Q: What surface of the target does this binder cover?

A: The target is the ribosomal silencing factor RsfS from a Chloroflexota bacterium. The binder, a nanobody, covers a largely hydrophobic patch formed by strands and neighbouring helices, edged by polar loops. All structures and effects on binding here are computed predictions, not measurements.

Q: The target sequence is: MDSIEMAREIAEIISDKKGADIVILDTGKVSTITDYFVIATVESERQSKAVIEEIEKKLKTHRKLPMSVDGEANSGWVLLDYGDVIVHIFDPGTRDFYDLEDLWSNAPVVVRMQ

The starting nanobody is: QVQLVESGGGLVQAGGSLRLSCAASGSLSSFRVVGWYRQAPGKQRELVAVILPYNLLRYADSVEGRSTISSDNAKNTVYLQLSSLKPEDTAVYYCNALDPSGPRDDGEGNYWGQGTQVTVSS

Here is the predicted structure of the unmutated complex.
């Protein structure tokens, strides 16, 4: 599973769990930190937990474990670092406050899902 | 609980420079975000400069090229160097830190200092 396949799988998992405003940024075009950001919004702790658990479960079947998971499901911002892909799961307020898409406005958008 | 204490504010003439300091009671390297915001009278609080995950730096357009954010993890201190100061830079400057678990619904995890006044005279 290469990095773009991983990013697309994660986006599909989030979409299946009714996450919103899902974006894949090609951060590798503009930075050496990682290849892709996946950014999405969840509305509740229950939804956040469901998304995080399914991402970890599905990627484990591909022998992909996160290098780190920062934040709890109720934190408003969970960060899953898979090395080549970094996943940001936000509540709406925290996403608007930090506005990572503005910081990365020079990175191509690969996927945008509502 | 984390405490943040700002210092280094004061009165400075336009064109001058200041270095603001923020001392943290915990390890700075454990925070997801550290940085500086400011609030002028009658205005909303605005970002000045922040250190984001993976040591990415974000500056407000209004201070880009005139400011440098840095940290000293040994002293648990984050610095904001301001130069070419203008009267419109007059504000209370607040230190902010977000812990690795992120903000929580009880208000824990997102910490603010009391602020330090910067006044730029013409």
């Amino acid at each position: 599973m290469d990095s773009i396949e991983m990013a697309r799988e994660i986006a599909e998992i989030i979409s299946d769990k009714k996450g919103a405003d899902i974006v894949i940024l090609d951060t590798g075009k503009v930075s050496t930190i990682t290849d892709y950001f996946v950014i999405a919004t969840v509305e509740s702790e229950r939804q956040s937990k469901a998304v995080i658990e399914e991402i970890e479960k599905k990627l484990k079947t591909h022998r992909k474990l996160p290098m780190s998971v920062d934040g709890e499901a109720n934190s408003g911002w969970v960060l899953l670092d898979y090395g080549d892909v970094i996943v940001h799961i936000f509540d709406p307020g925290t996403r608007d406050f930090y506005d990572l898409e503005d910081l990365w406005s020079n990175a191509p958008v690969v996927v945008r899902m509502q | 609980q984390v405490q943040l204490v700002e210092s280094g504010g004061g009165l400075v003439q336009a064109g001058g420079s200041l270095r603001l300091s923020c001392a943290a009671s915990g390890s700075l390297s454990s925070f997801r975000v550290v940085g500086w915001y400011r609030q002028a009278p009658g205005k909303q609080r605005e970002l000045v400069a922040v250190i984001l995950p993976y040591n990415l730096l974000r500056y407000a357009d209004s201070v880009e090229g005139r400011s440098t954010i840095s940290s000293d993890n040994a002293k648990n201190t984050v610095y904001l160097q301001l130069s070419s100061l203008k009267p419109e830079d007059t504000a209370v400057y607040y230190c902010n830190a977000l812990d690795p678990s992120g903000p929580r619904d009880d208000g824990e995890g997102n910490y603010w200092g009391q602020g330090t006044q910067v006044t730029v005279s013409s």

With each chain numbered sequentially, how do the two meet?

A: The nanobody's CDR1 lies against target D70, W77 and Y98. CDR2 spans target I33, L79 and I86 and reaches L103 and W104. CDR3 meets target S75, W77 and Y98, and framework Y37 rests on target F97. Each trial edits the template, meaning the best nanobody so far.

Q: The first trial is R32Y, in CDR1. The arginine lies against target D70 and W77 and hydrogen-bonds to their backbones. Would the edit be a predicted gain or loss for binding?

A: A large loss. The variant cannot be placed reliably on the target. A rigid ring may be a poor substitute for a flexible hydrogen-bond donor here.

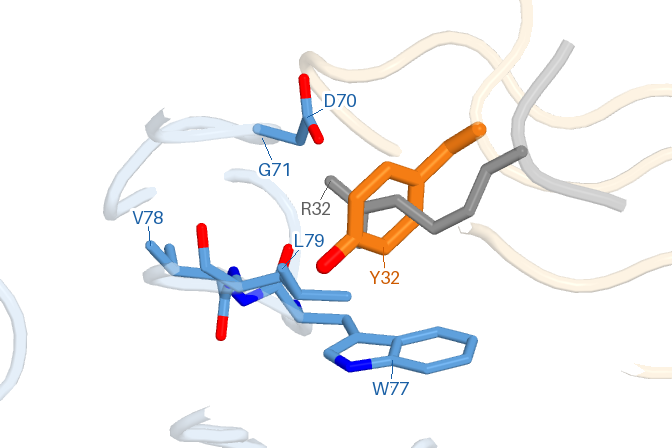
R32Y beside target D70, W77 and L79, with the old side chain gray, the new one orange and target residues blue. Here and below, any dashes link polar atoms that lie close in one sampled model; some don't hold up in repeat predictions, and the text doesn't count them.

Q: In CDR3, P103 only grazes target N74, S75, G76 and T94. What is P103Q likely to do to binding?

A: Likely enhance it greatly. Glutamine hydrogen-bonds to the backbone of target N74 and rests against S75, plausibly because it offers reach and a donor that proline lacks. Elsewhere, binder L47 gains target F97, and binder L52 and R58 settle against target Y98, while binder L56 and L98 lose contacts. This becomes the template.

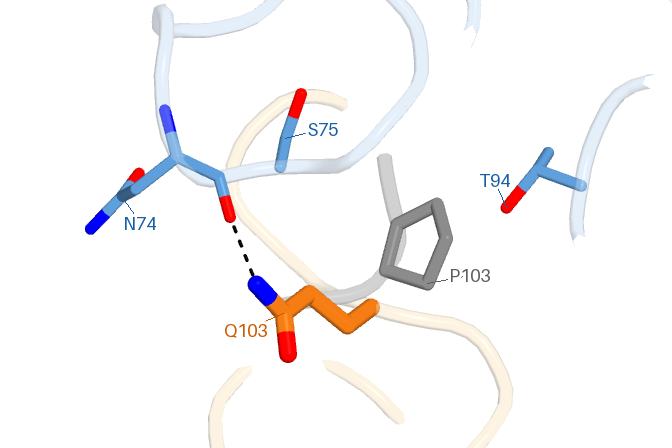
P103Q with target N74, S75 and T94.

Q: Binder L98, in CDR3, now just brushes target Y98. Characterise the predicted effect of L98Q.

A: Unfavourable: modelled binding suffers. Glutamine brushes the same ring, but binder R32 loses target D70 and binder R104 loses its hydrogen bond to target G93. The leucine may help support the surrounding loops.

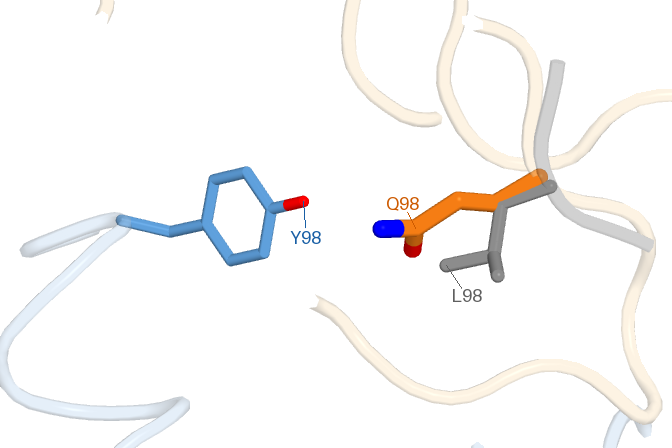
L98Q with target Y98.

Q: That CDR3 residue, R104, bonds to the backbone of target G93 and lies against F97 and Y98. What is the expected affinity change for R104K?

A: A decrease. Lysine touches target T94 and F97 but gives up the bond and Y98. Since the charge is unchanged, arginine's reach and broad, flat tip are probably what suit this helix.

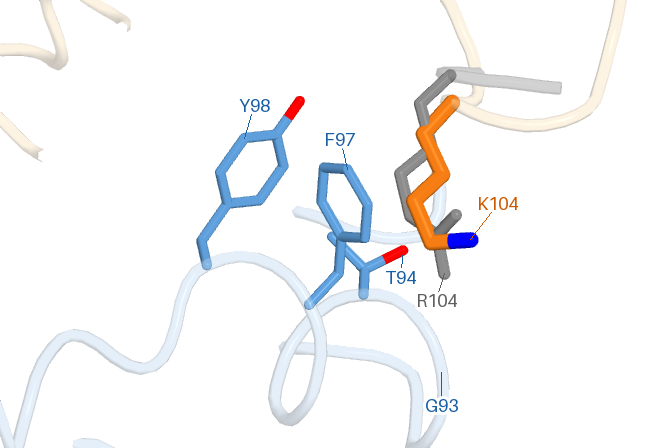
R104K with target G93, T94, F97 and Y98.

Q: In CDR2, Y54 nestles against target I33, L79 and I86 and hydrogen-bonds to D81. Would Y54H be a gain or a loss for predicted binding?

A: A large loss, with no dependable binding position. The smaller, more polar histidine presumably cannot both cover those greasy side chains and reach the aspartate.

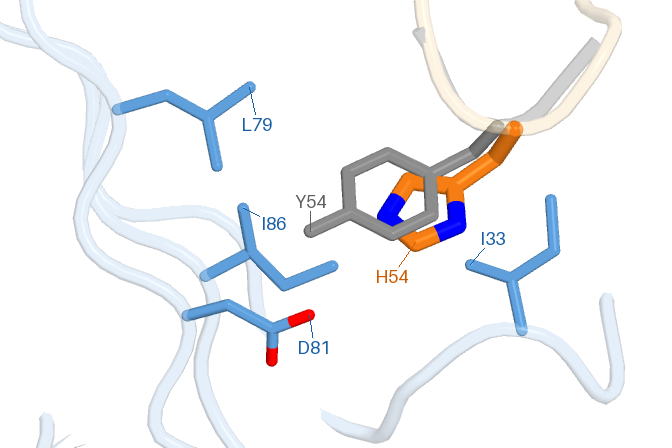
Y54H, laid onto the earlier design's pose, with target I33, L79, D81 and I86.

Q: V33, in CDR1, sits against target Y98. What is V33G likely to do?

A: Likely weaken binding severely. Glycine keeps no consistent contact, and binder Q103 and R104 lose their hydrogen bonds to the target. Removing the valine may leave a gap beside the ring and loosen the loops nearby.

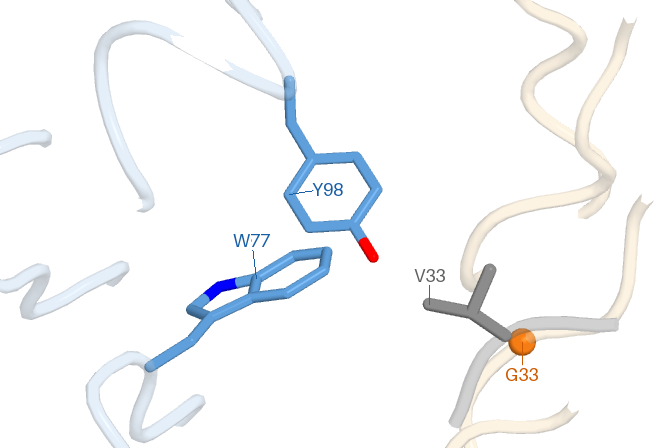
V33G with target W77 and Y98.

Q: The next trial pairs R58K with S101R. In CDR2, R58 bonds to the backbone of target Y98 and contacts Y98 and L103. In CDR3, S101 skims target S75. How would you characterise the predicted effect?

A: Favourable: modelled binding improves. Lysine keeps those contacts, and the new arginine lies against target E72. Binder P100 gains a backbone hydrogen bond with E72, while binder R32 loses its bond to target D70. A longer side chain reaching E72 may help, but neither edit can be credited alone. Both enter the template.

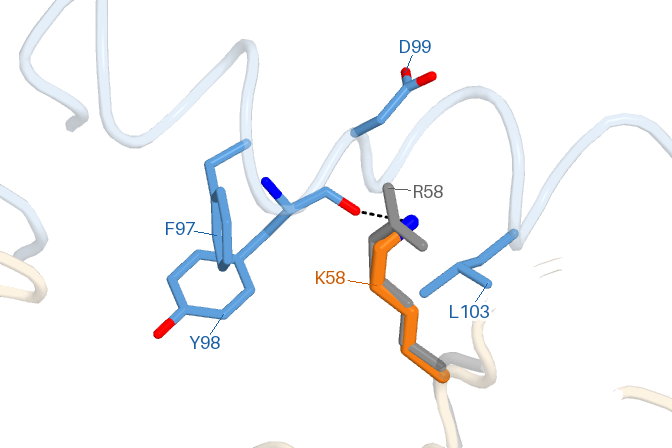
R58K with target F97, Y98, D99 and L103.

Q: Binder P100, in CDR3, now has that backbone bond with target E72. What affinity change is expected for P100Y?

A: A decrease. Tyrosine's backbone bonds to target G71 instead. Binder R32 recovers its bond to target D70, and binder R101 trades its packing against target E72 for a backbone bond, but binder Q103 loses its bond to target N74. Proline's rigidity may keep CDR3 in register.

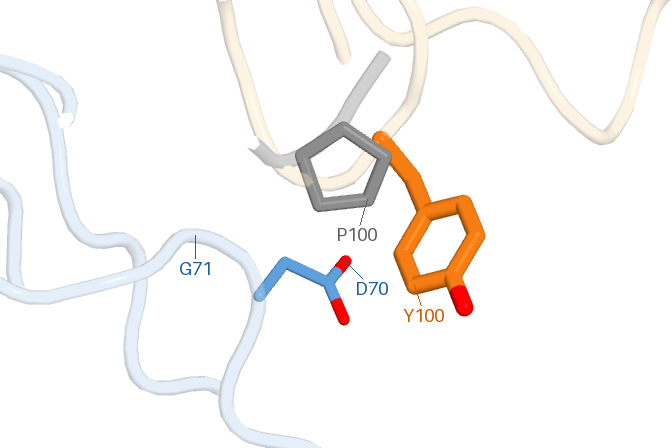
P100Y with target D70 and G71.

Q: Binder V33 contacts target Y98, and L52, in CDR2, contacts target W77 and Y98. Would V33N with L52V be a predicted gain or loss?

A: A large loss, leaving the binding position uncertain. One edit adds polarity and the other shortens a hydrophobic side chain. Either could spoil the fit against these rings, and the trial does not separate them.

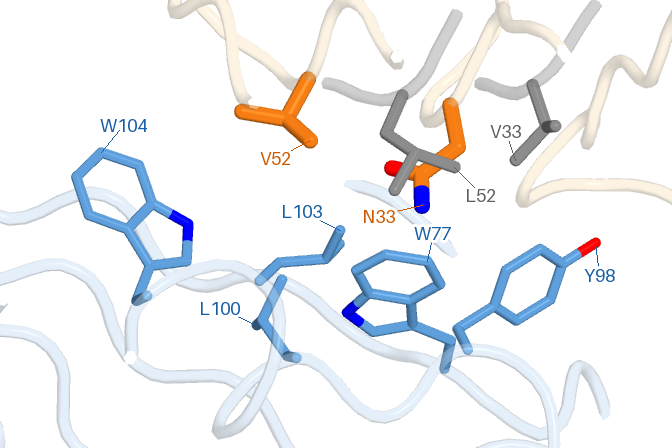
L52V and V33N with target W77, Y98, L100, L103 and W104.

Q: Binder R101 rests against target E72. What is R101Q likely to do to binding?

A: Likely enhance it. Glutamine keeps that contact, so a positive charge seems unnecessary even beside a glutamate. Binder R32 regains its bond to target D70, while binder L52 loses target W77 and binder P100 loses its bond with target E72. These trades do not clearly explain the improvement. The template takes the edit.

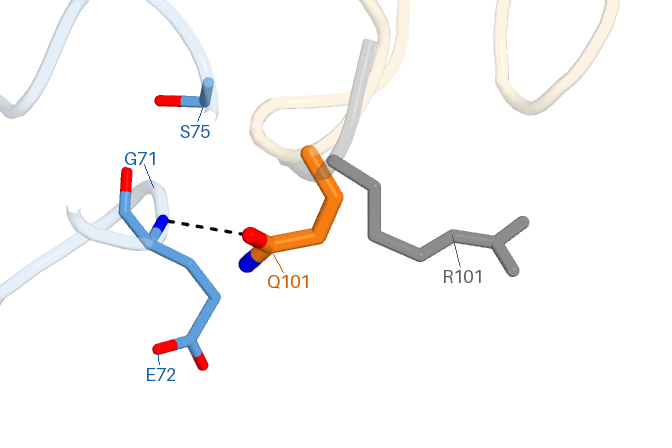
R101Q with target G71, E72 and S75.

Q: In this template, binder P100 lies against target D70. Characterise the predicted effect of P100Y here.

A: Strongly unfavourable for modelled binding. Tyrosine only grazes target D70 and G71. New contacts form elsewhere, including a bond from binder D105 to target N74, but binder Q103 and R104 lose their hydrogen bonds. Again, proline seems to hold CDR3 in a useful shape.

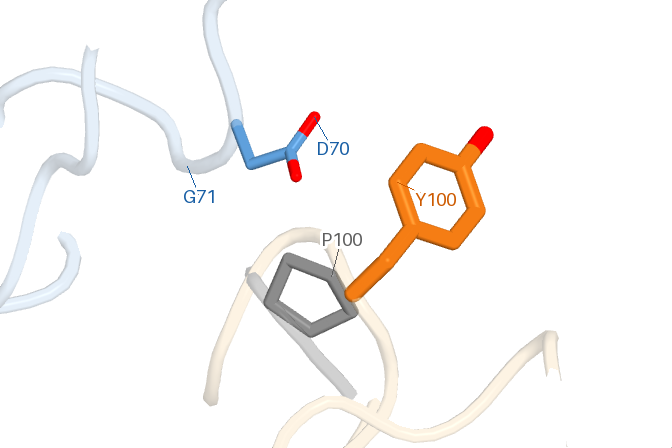
P100Y with target D70 and G71.

Q: Binder R32 now bonds to the backbones of target D70 and W77 and lies across W77 and L79. What is the expected affinity change for R32K?

A: A large decrease. Lysine bonds to both backbones and even forms a salt bridge with D70, but it leaves L79, and binder Q103 and R104 lose their hydrogen bonds. An attractive local contact may come at the cost of CDR3's alignment.

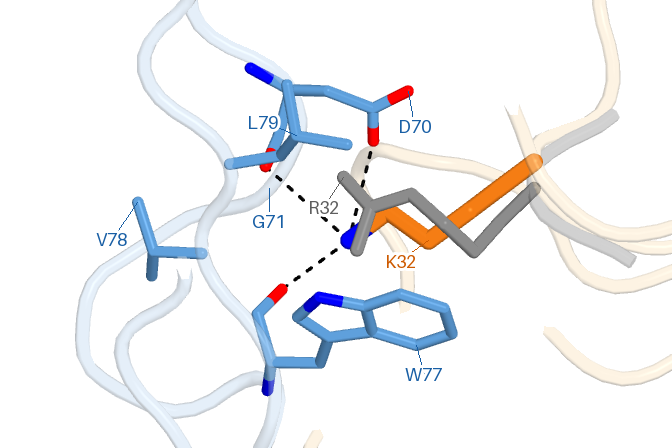
R32K with target D70, W77 and L79.

Q: Binder Y54 still covers target I33, L79 and I86 and bonds to D81. Is Y54G a predicted gain or loss?

A: A large loss, and no trustworthy complex emerges. Glycine offers neither ring nor hydroxyl. Taken with histidine, this suggests the site needs tyrosine's full length.

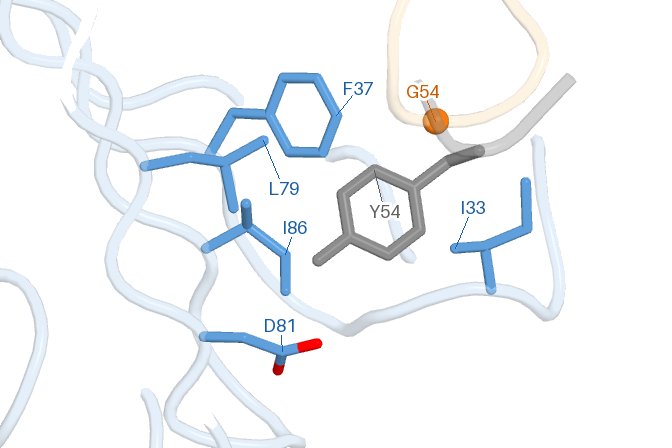
Y54G, laid onto the earlier design's pose, with target I33, L79, D81 and I86.

Q: Its CDR2 neighbour P53 sits against target W77 and L79. What is P53L likely to do?

A: Likely diminish binding sharply, with no reliable placement. Leucine is hydrophobic too, so proline's compact shape, or the turn it imposes beside binder Y54, probably matters.

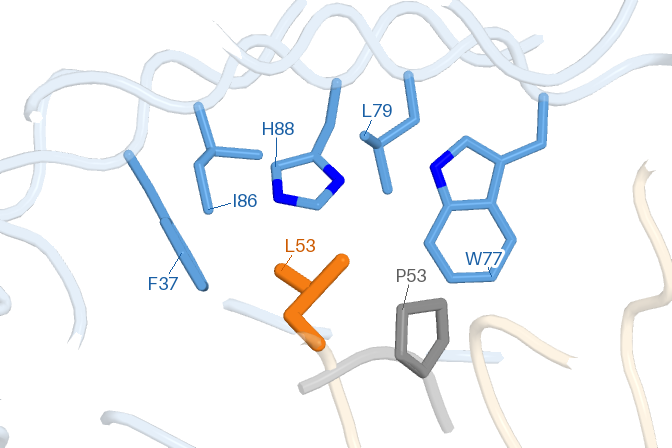
P53L with target F37, W77, L79 and I86.

Q: L57, also in CDR2, makes only glancing contact with target L103. Characterise the predicted effect of L57G.

A: Strongly unfavourable: modelled binding suffers. Glycine has no lasting target contact, and the nanobody docks differently. So faint an original contact cannot readily explain this; the leucine may brace CDR2.

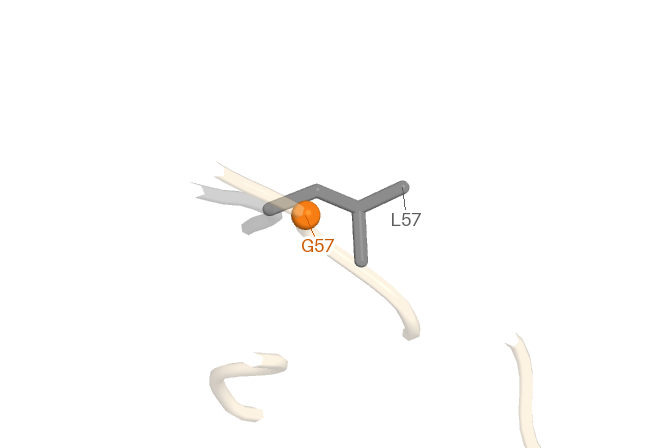
L57G, with the old binder laid onto the new pose and no target residue close enough to draw.

Q: Binder R32 retains its bonds to target D70 and W77 and its packing against W77 and L79. What affinity change is expected for R32Y in the current template?

A: A large decrease. Tyrosine bonds to the backbones of target D70, G71 and W77 but leaves L79. Binder L98 gains target Y98, while binder K58 loses it and binder L47 loses target F97. Accommodating the ring may pull the far side of the nanobody off the helix.

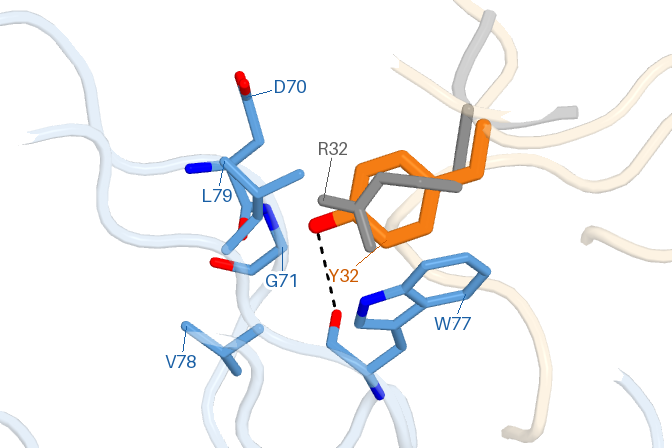
R32Y with target D70, G71, W77 and L79.

Q: Back at binder L57, which brushes target L103, would L57Q be a predicted gain or loss?

A: A large loss. Glutamine brushes the same residue, but binder K58 loses its bond to target Y98 and binder Q103 loses target N74 and S75. As with glycine, the damage looks indirect, suggesting a structural role for the leucine.

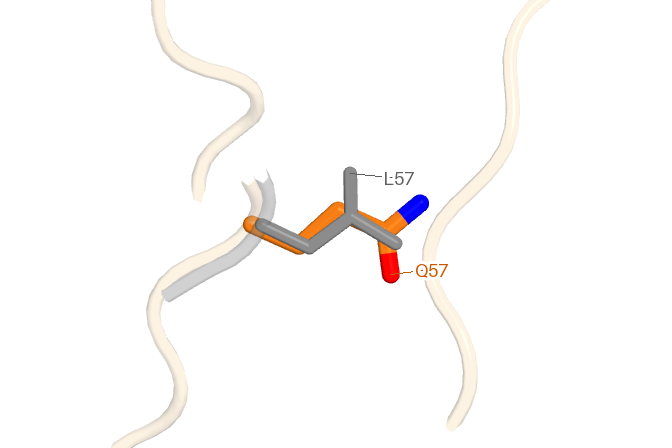
L57Q, with no target residue close enough to draw.

Q: What is R32K together with P100Y likely to do? Binder R32 engages target D70, W77 and L79, and binder P100 rests against target D70.

A: Likely diminish binding, though less than either edit alone on this template. Lysine keeps target W77 and L79 but loses the D70 bond, while tyrosine lies against D70 and bonds to G71 through its backbone. Binder Y54 loses target L79, and binder Q103 loses target N74 and S75. The edits may partly accommodate each other, but the template stays.

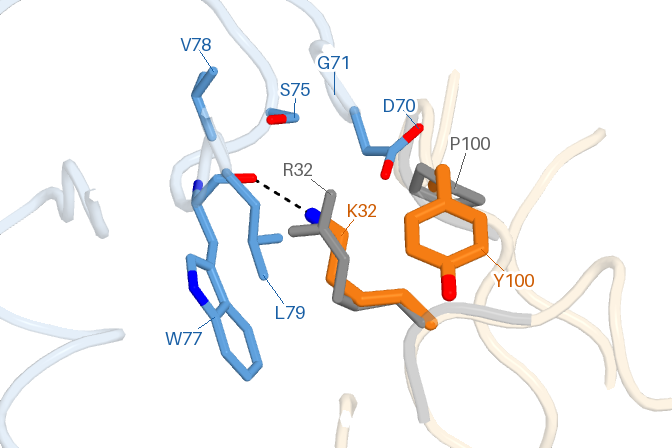
R32K and P100Y with target D70, G71, W77 and L79.

Q: Which design comes out best overall?

A: The one carrying R58K, S101Q and P103Q. Its predicted binding is far better than the start's, and its interface is modelled with confidence. Its sequence is: QVQLVESGGGLVQAGGSLRLSCAASGSLSSFRVVGWYRQAPGKQRELVAVILPYNLLKYADSVEGRSTISSDNAKNTVYLQLSSLKPEDTAVYYCNALDPQGQRDDGEGNYWGQGTQVTVSS

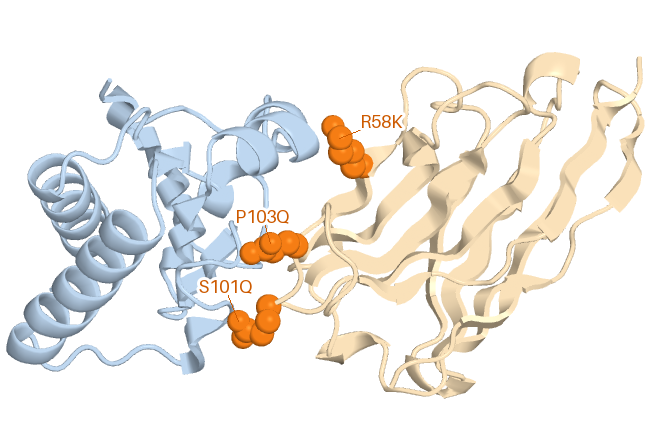
The final complex, with the target pale blue, the binder pale orange and the side chains that differ from the start as orange spheres.

Q: What does this target want from a binder?

A: The predictions favour a close hydrophobic fit bordered by hydrogen bonds, mostly to the target's backbone. On the strands, they favour binder R32 bridging target D70 and W77, a compact P53 against target W77 and L79, and Y54 covering target I33, L79 and I86 while reaching D81.

At the helices, binder V33 and L52 meet target Y98, binder Y37 and L47 meet target F97, and binder L56 meets target L103 and W104. Lysine or arginine at binder position 58 reaches the backbone of target Y98, and arginine is preferred at binder position 104 for target G93. Along the polar loop, the predictions favour binder P100 by target D70 and glutamines at binder positions 101 and 103, facing target E72 and N74.

They disfavour shrinking the hydrophobic side chains or making them polar, even at binder L57 and L98, which hardly touch the target. They also disfavour replacing binder R32, P53 or P100, even where the substitute brings a new hydrogen bond or salt bridge.